The target was the bacterial small ribosomal subunit protein bS6.

Target sequence: MRYYETLYIINPNLADEDYRAVVAKFTDVVEKNGGVVTKVDEWGKKTLAYDIKKFDKGFYVLLQFCGEAGLTAELKRELGLDDRVLKYQTIKLSDNADLEKLKPEPVPDEAEPVEVVEEAADSKKTGTEGEGEEDGV

Starting minibinder sequence: QASLLDADGPFYERIKRYAGPEKYRGYFEAIEAAKDKEERKRIFKALAKAVQEDNEDFEFGFND

Computed backbone of the complex, before any changes:
């Protein structure tokens, strides 16, 4: 399996229901063609909430997924035919997908946004130093 | 920078990151030297087309 990332821009003048339908459509295209969606990141809602006068900005959606090469051909076709999509770009990130590494946890309702990189090997001492003295191993 | 191309900024940065800076250097330099945003957008469209024709890893589409 290969990892892909598609960034696409949705027409900013859509009603909320139409916007959500577009996002759902392309997620569904990936899944119906045997892919697995690993991330949906909606940039446009964050950056355009105030400045809607600039039509060329639109709503950005970042879609990360894995699947076979035929999947991206179908996704490209659907993106190109949809008048609600202004622009899109798909990039292959990797030839070797590791789904266990890329999939979010089964229960993503308690994400810790801070401690991804800073908790390297050094944090192992803080866990045992203050309170955990069960065995003393 | 993202502001050079307005809505195309993120796409431009992804090309620089994933296609590498040397192969398309002439396009990157021309975009930075362009007089106005309309010229930068025209050059960017040419860059995107060239990248897509050269690399199987990239697919681009512009819906007018």
């Amino acid at each position: 399996m290969r990892y892909y990332e598609t960034l696409y821009i949705i027409n900013p003048n859509l009603a909320d229901e139409d916007y959500r339908a577009v996002v759902a459509k392309f997620t569904d295209v990936v899944e119906k063609n045997g892919g697995v969606v690993t991330k949906v990141d909606e940039w446009g809602k964050k950056t355009l909430a105030y400045d809607i006068k600039k039509f060329d900005k639109g709503f950005y959606v970042l879609l990360q997924f894995c699947g076979e090469a035929g999947l991206t051909a179908e996704l490209k076709r659907e993106l190109g035919l949809d008048d609600r999509v202004l622009k899109y770009q798909t990039i292959k990130l990797s030839d070797n997908a590791d789904l266990e590494k890329l999939k979010p946890e089964p229960v993503p309702d308690e994400a810790e946004p801070v401690e991804v990189v800073e908790e390297a090997a050094d944090s192992k001492k803080t866990g045992t130093e203050g309170e955990g003295e069960e065995d003393g191993v | 920078q993202a502001s050079l191309l307005d809505a195309d900024g993120p796409f431009y940065e992804r090309i620089k990151r994933y296609a590498g800076p040397e192969k398309y250097r002439g396009y990157f330099e021309a975009i930075e030297a362009a007089k106005d945003k309309e010229e930068r957008k025209r050059i960017f469209k040419a860059l995107a087309k060239a990248v897509q024709e050269d690399n199987e890893d990239f697919e681009f589409g512009f819906n007018d």

Every structure and outcome described here was computed, and none has been confirmed by experiment.

The first variant, F62M, increased predicted affinity. In the binder's C-terminal strand, Phe62 had packed against the target's Lys87, while methionine also reached Tyr50 and Ile52, perhaps because a flexible chain fits there better than a ring. The binder shifted, bringing its Asp8 against the target's Tyr50 and costing its Arg14 some contacts. This became the working design.

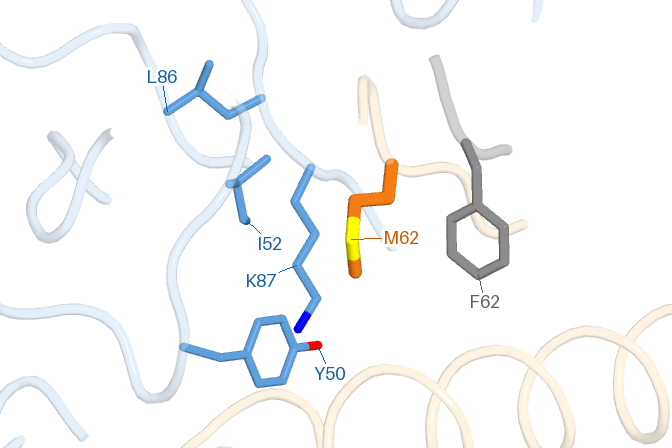
F62M beside the target's Tyr50, Ile52, Leu86 and Lys87, with the old side chain gray, the new one orange and target residues blue. Here and below, any dashes link polar atoms that lie close in one sampled model; the text goes by what most predictions agree on, which may be fewer bonds.

G9W with Q52Y decreased predicted affinity sharply. Binder loop position 9 made no steady contact as either residue, while tyrosine in the third helix lost the hydrogen bond from Gln52 to the target's Lys76. That loss, or the removal of a flexible glycine, may have been responsible.

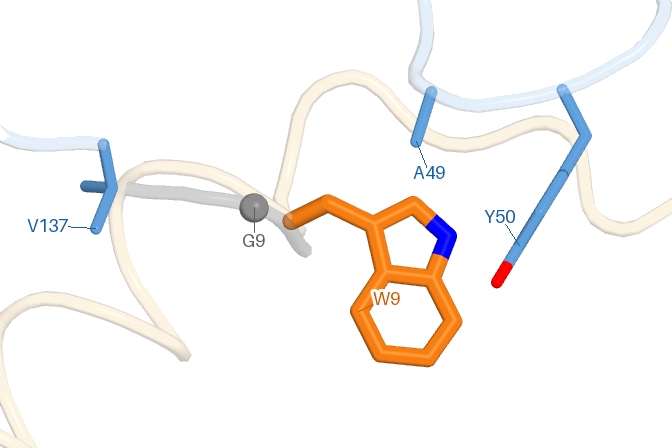
G9W with the target's Ala49, Tyr50 and Val137.

Pairing F44L with Q52T also brought a large decrease in predicted affinity. In the binder's third helix, Phe44 had rested on the target's Lys87 and Gln52 had bonded to Lys76. The variant could not be placed reliably, so its contacts offered no explanation.

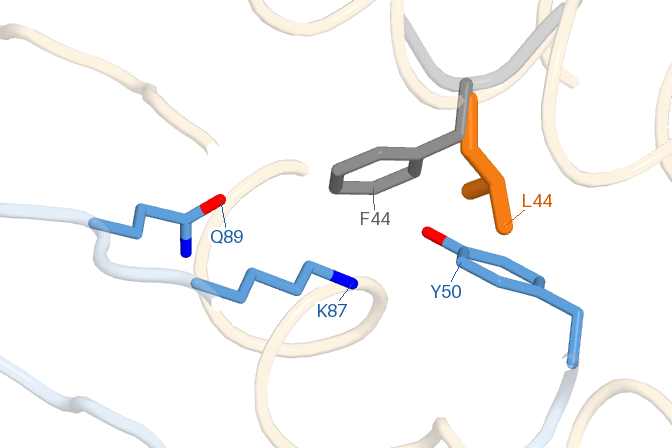
F44L, overlaid on the earlier pose, with the target's Tyr50, Lys87 and Gln89.

Predicted affinity decreased with R14L, F44Y and D64V. Leucine in the binder's first helix packed on the target's Glu5 and Leu7 but could not replace the salt bridge from Arg14 to Glu5. Tyr44 added a hydrogen bond to the target's Gln89, and Val64 touched its Lys53. The lost charge pair may have outweighed these gains, though no change was tested alone.

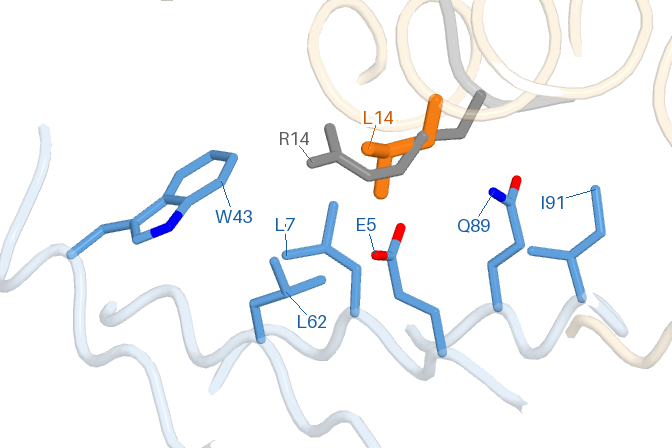
R14L among the target's Glu5, Leu7, Trp43, Gln89 and Ile91.

A7P, in the binder's N-terminal loop, caused a steep decrease in predicted affinity. Alanine had made no steady contact, whereas proline packed on the target's Leu48, Tyr50 and Ile52 and bonded through its backbone to Tyr60. However, the pose shifted, and the binder's Asp8, Phe11 and Lys41 lost contacts. The rigid proline may have gained its contacts at the expense of the wider fit.

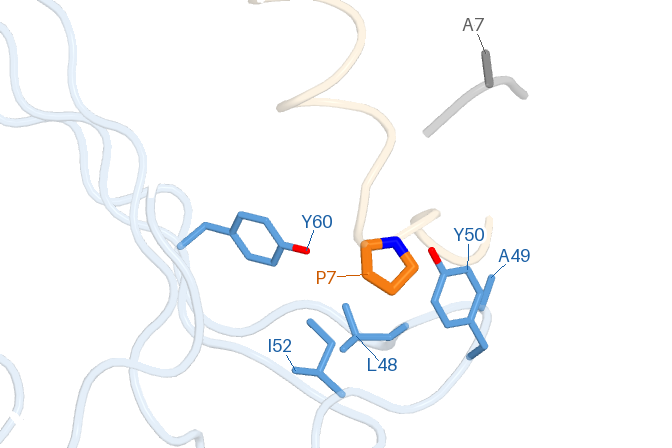
A7P near the target's Leu48, Tyr50, Ile52 and Tyr60, with the old binder overlaid on the new pose.

With E59D, predicted affinity decreased greatly. The shorter strand residue kept the salt bridge to the target's Lys76 and the backbone bond to Thr90 but no longer packed on Thr90, and the binder's Asp8 lost the target's Tyr50. Aspartate is poorly suited to strands, which may have mattered more than preserving the charge.

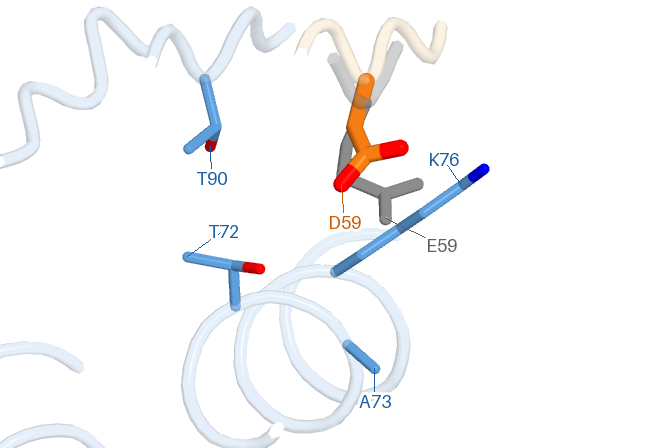
E59D with the target's Thr72, Lys76 and Thr90.

The combination of F11M, F44L and E59Q decreased predicted affinity substantially. Met11, in the first helix, kept most of phenylalanine's contacts but lost the target's Tyr60. Leu44 packed on the target's Tyr50 instead of Lys87, and Gln59 traded the Lys76 salt bridge for hydrogen bonds to the target's Thr72. Losing aromatic bulk may have loosened the fit, but the effects could not be separated.

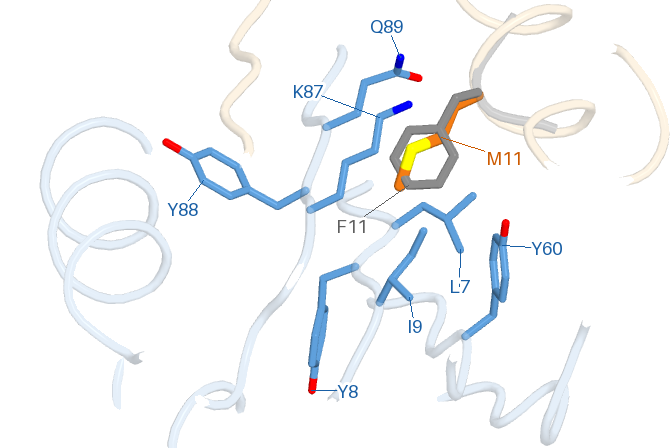
F11M among the target's Leu7, Ile9, Tyr60, Lys87, Tyr88 and Gln89.

D8E, K41E and D57E together produced a large decrease in predicted affinity. The binder's Asp8 and Asp57 had formed salt bridges with the target's Lys87 and Lys92, respectively, and its Lys41 had bonded to the backbone of the target's Asp51. No dependable pose emerged. The longer acids may have fitted poorly, or Glu41 may have been repelled by Asp51.

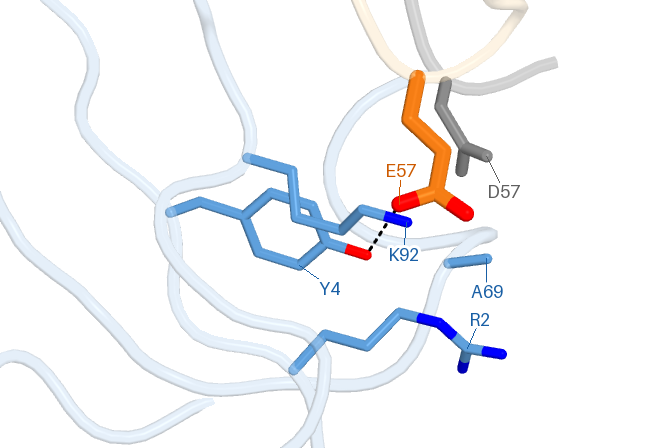
D57E with the target's Arg2, Tyr4 and Lys92.

Predicted affinity decreased heavily with D57R, F58M and F60L. The binder adopted a different pose, in which Arg57 and Leu60 lost their predecessors' contacts with the target's Lys92 and Lys87. Met58 lay against the target's Arg2 and Lys92 instead of Gln89 and Ile91. Charge repulsion and the loss of aromatic rings could both have dislodged this stretch.

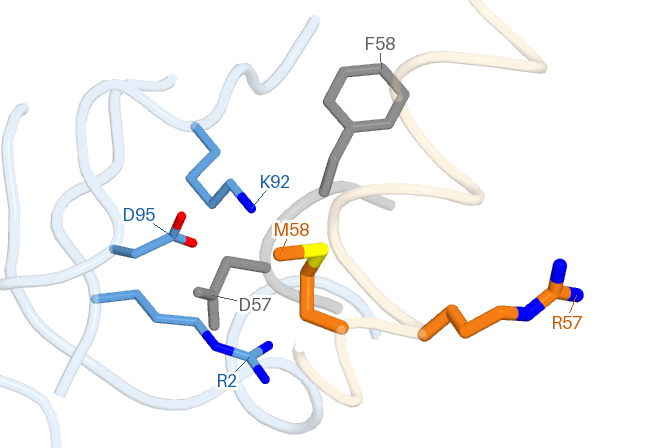
F58M and D57R near the target's Arg2, Lys92 and Asp95, with the old binder overlaid on the new pose.

The variant carrying L4F, D6K and E59T increased predicted affinity. Binder loop positions 4 and 6 made no steady contact before or after. Thr59 gave up the salt bridge to the target's Lys76 but still packed against it, kept the backbone bond to Thr90 and added a side-chain hydrogen bond to that residue. Threonine favors strands, making it a plausible contributor, though it was not tested alone. All three changes entered the working design.

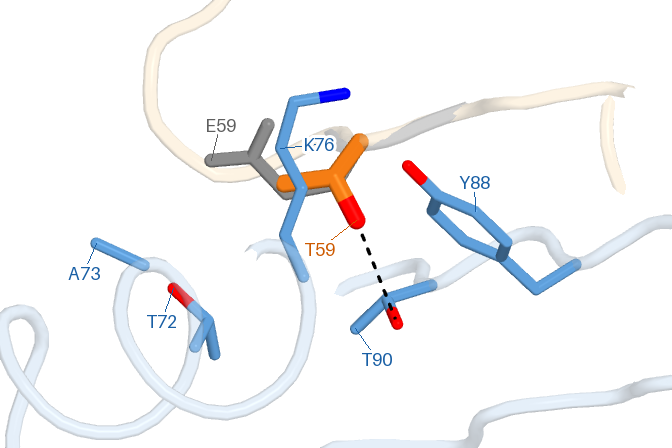
E59T with the target's Lys76, Tyr88 and Thr90.

F58S led to a large decrease in predicted affinity. Just before the binder's strand, Phe58 had covered the target's Gln89 and Ile91, whereas serine only grazed the surface. The pose shifted and the binder's Arg14 also lost Ile91, suggesting that the ring helped seat the first helix.

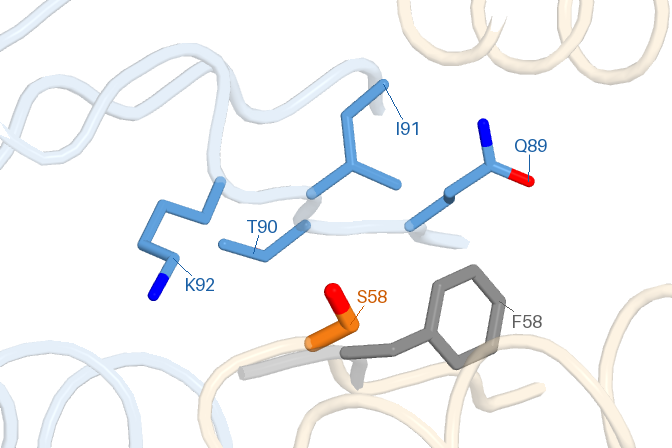
F58S beside the target's Gln89, Thr90, Ile91 and Lys92.

Predicted affinity decreased markedly with N63I, which left no trustworthy pose. The binder's Asn63, just past the strand, had packed on the target's Leu86 and paired with its backbone. In the starting design its amide had also bonded to nearby target backbone, so a branched, nonpolar replacement may have left those groups without a partner.

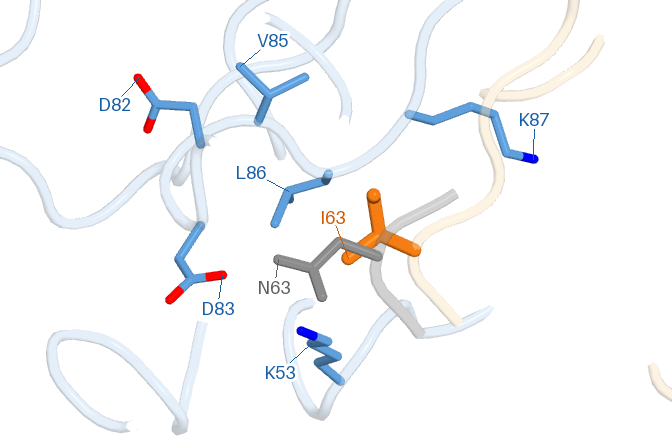
N63I near the target's Lys53, Asp83, Val85 and Leu86.

Q1G with F58Y increased predicted affinity. The binder's first residue made no steady contact in either form. Tyr58 preserved the ring's packing on the target's Gln89 and Ile91 and added a hydrogen bond to Gln89, apparently suiting a site that is partly polar and partly hydrophobic. Both changes were carried into the working design.

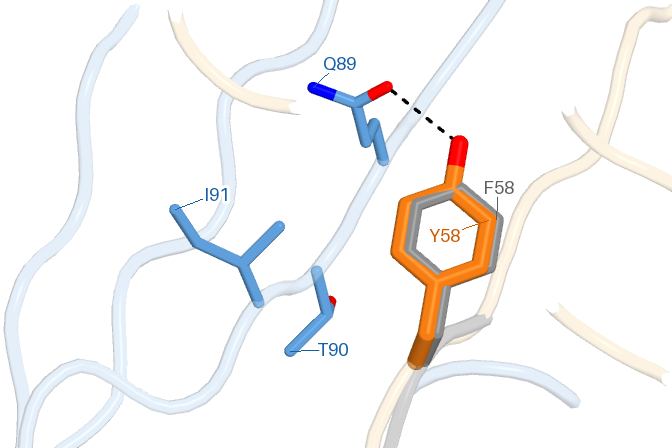
F58Y with the target's Gln89, Thr90 and Ile91.

K41W plus Y58L decreased predicted affinity severely. The changes removed the binder lysine that had engaged the target's Tyr50 and Asp51, along with the tyrosine that had engaged Gln89 and Ile91. Neither replacement seemed likely to reproduce the old hydrogen bonds, but the pose was too uncertain to tell.

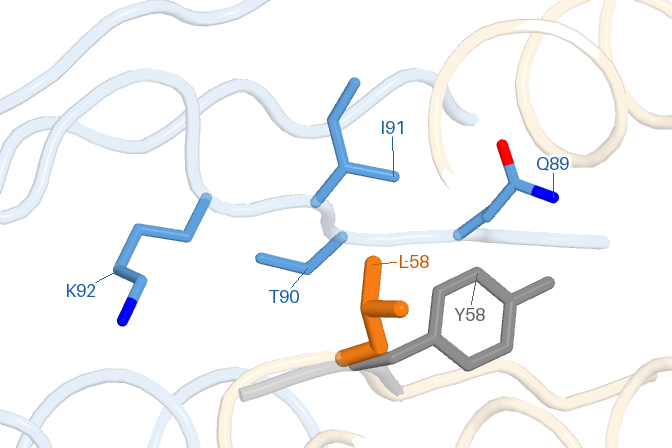
Y58L beside the target's Gln89, Ile91 and Lys92.

A large decrease in predicted affinity followed I43A, F44M and F60Y. Positions 43 and 44, in the binder's third helix, had little or no target contact before or after. The binder's new Tyr60 gained a hydrogen bond to the target's Tyr50 and packing on Gln89, but lost a backbone bond to Lys76. These contacts did not readily explain the decrease, and the helix changes may have disturbed the binder's own packing.

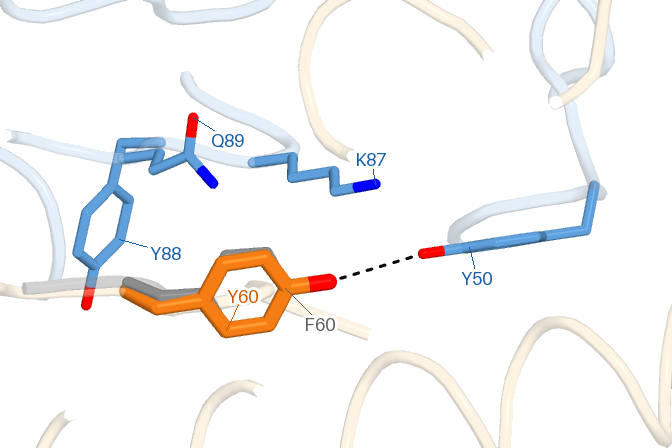
F60Y with the target's Tyr50, Lys87 and Gln89.

The reversion Y58F decreased predicted affinity. Phenylalanine still packed on the target's Gln89 and Ile91, but the hydrogen bond to Gln89 vanished, as did one from the binder's Asn63 to the target's Asp83 backbone. Because only a hydroxyl was removed, this variant supported crediting Tyr58 for the earlier gain.

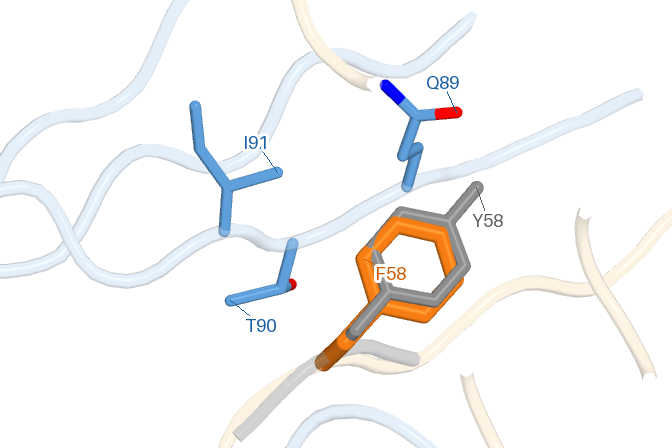
Y58F with the target's Gln89, Thr90 and Ile91.

Combining F11V with Y58F decreased predicted affinity sharply. The binder's Phe11 had nestled among the target's Leu7, Ile9, Tyr60, Lys87, Tyr88 and Gln89, a pocket that valine scarcely reached. Phe58 again lacked the bond to Gln89. The decrease exceeded that of Y58F alone, pointing to a need for bulk at position 11.

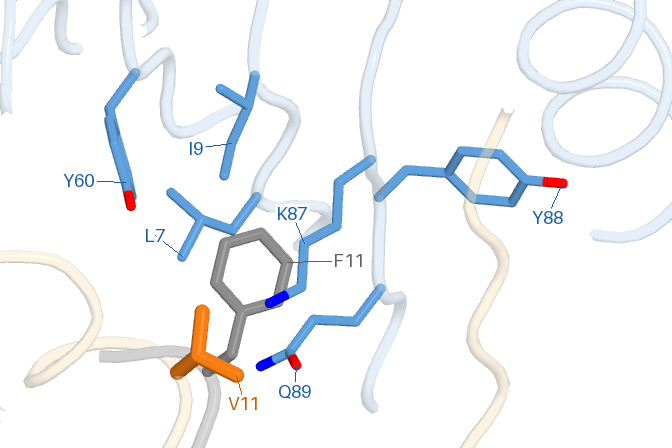
F11V among the target's Leu7, Ile9, Tyr60, Lys87, Tyr88 and Gln89.

With R14H, Y18W and Y58S, predicted affinity decreased greatly. His14 made hydrogen bonds to the target's Glu5 and Gln89 but lost the salt bridge and the packing on Leu7 and Trp43. Trp18, also in the first helix, stayed on the target's Ile91 and exchanged Lys92 for Leu93, while Ser58 lost the target's Gln89. Serine had already fared badly there, so the helix changes could not be judged separately.

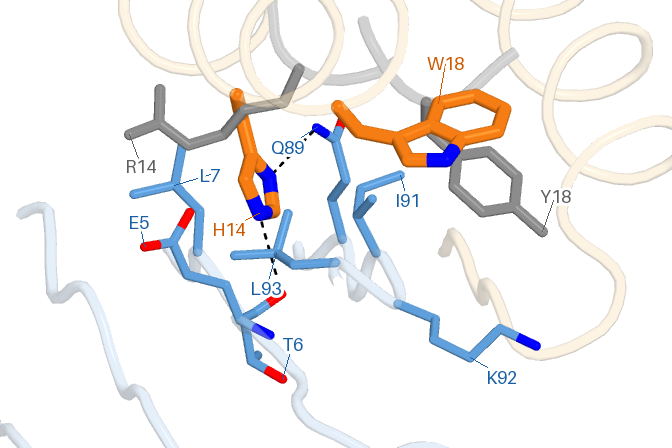
R14H and Y18W near the target's Glu5, Leu7, Gln89, Ile91 and Leu93.

The best design carried Q1G, L4F, D6K, F58Y, E59T and F62M. It had a confidently modelled interface and a large increase in predicted affinity over the start.

Final sequence: GASFLKADGPFYERIKRYAGPEKYRGYFEAIEAAKDKEERKRIFKALAKAVQEDNEDYTFGMND

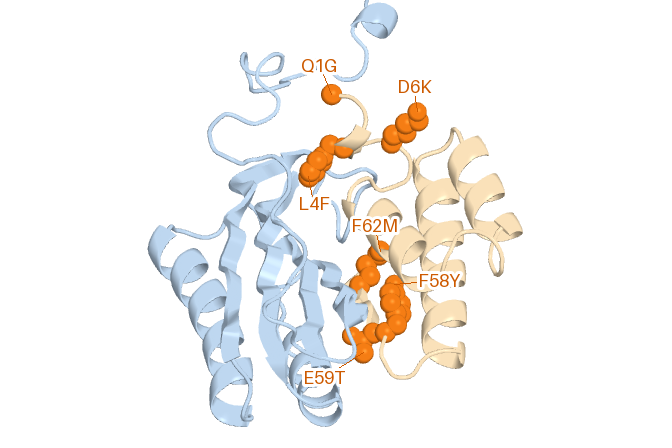
The final complex, with the target pale blue, the binder pale orange and side chains that differ from the start as orange spheres.

The predictions favored a binder strand that paired with the target's backbone from Leu86 to Thr90, through Thr59, Gly61 and the adjoining Asn63. Around it, they favored tyrosine at binder position 58 to cover the target's Ile91 and bond to Gln89, strand-friendly threonine at 59, and flexible methionine at 62 against the target's Tyr50, Ile52 and Lys87.

In the binder's first helix, the predictions favored a large aromatic residue at 11 for the pocket by the target's Leu7 and Ile9, and arginine at 14 opposite Glu5. The best design also kept Asp8 and Asp57 paired with the target's Lys87 and Lys92, and Lys41 against its Tyr50 and Asp51. Support for Arg14 and these other charged residues came only from combined changes. The binder's Phe4 packed on the target's Trp43, Lys46 and Tyr60 in the final model, but its contribution was never isolated.

The predictions disfavored small side chains at binder positions 11 and 58, proline at 7, aspartate at 59 and isoleucine at 63, as well as the combinations that reversed charge at 41 or 57. New contacts often failed to raise predicted affinity when established ones were lost elsewhere.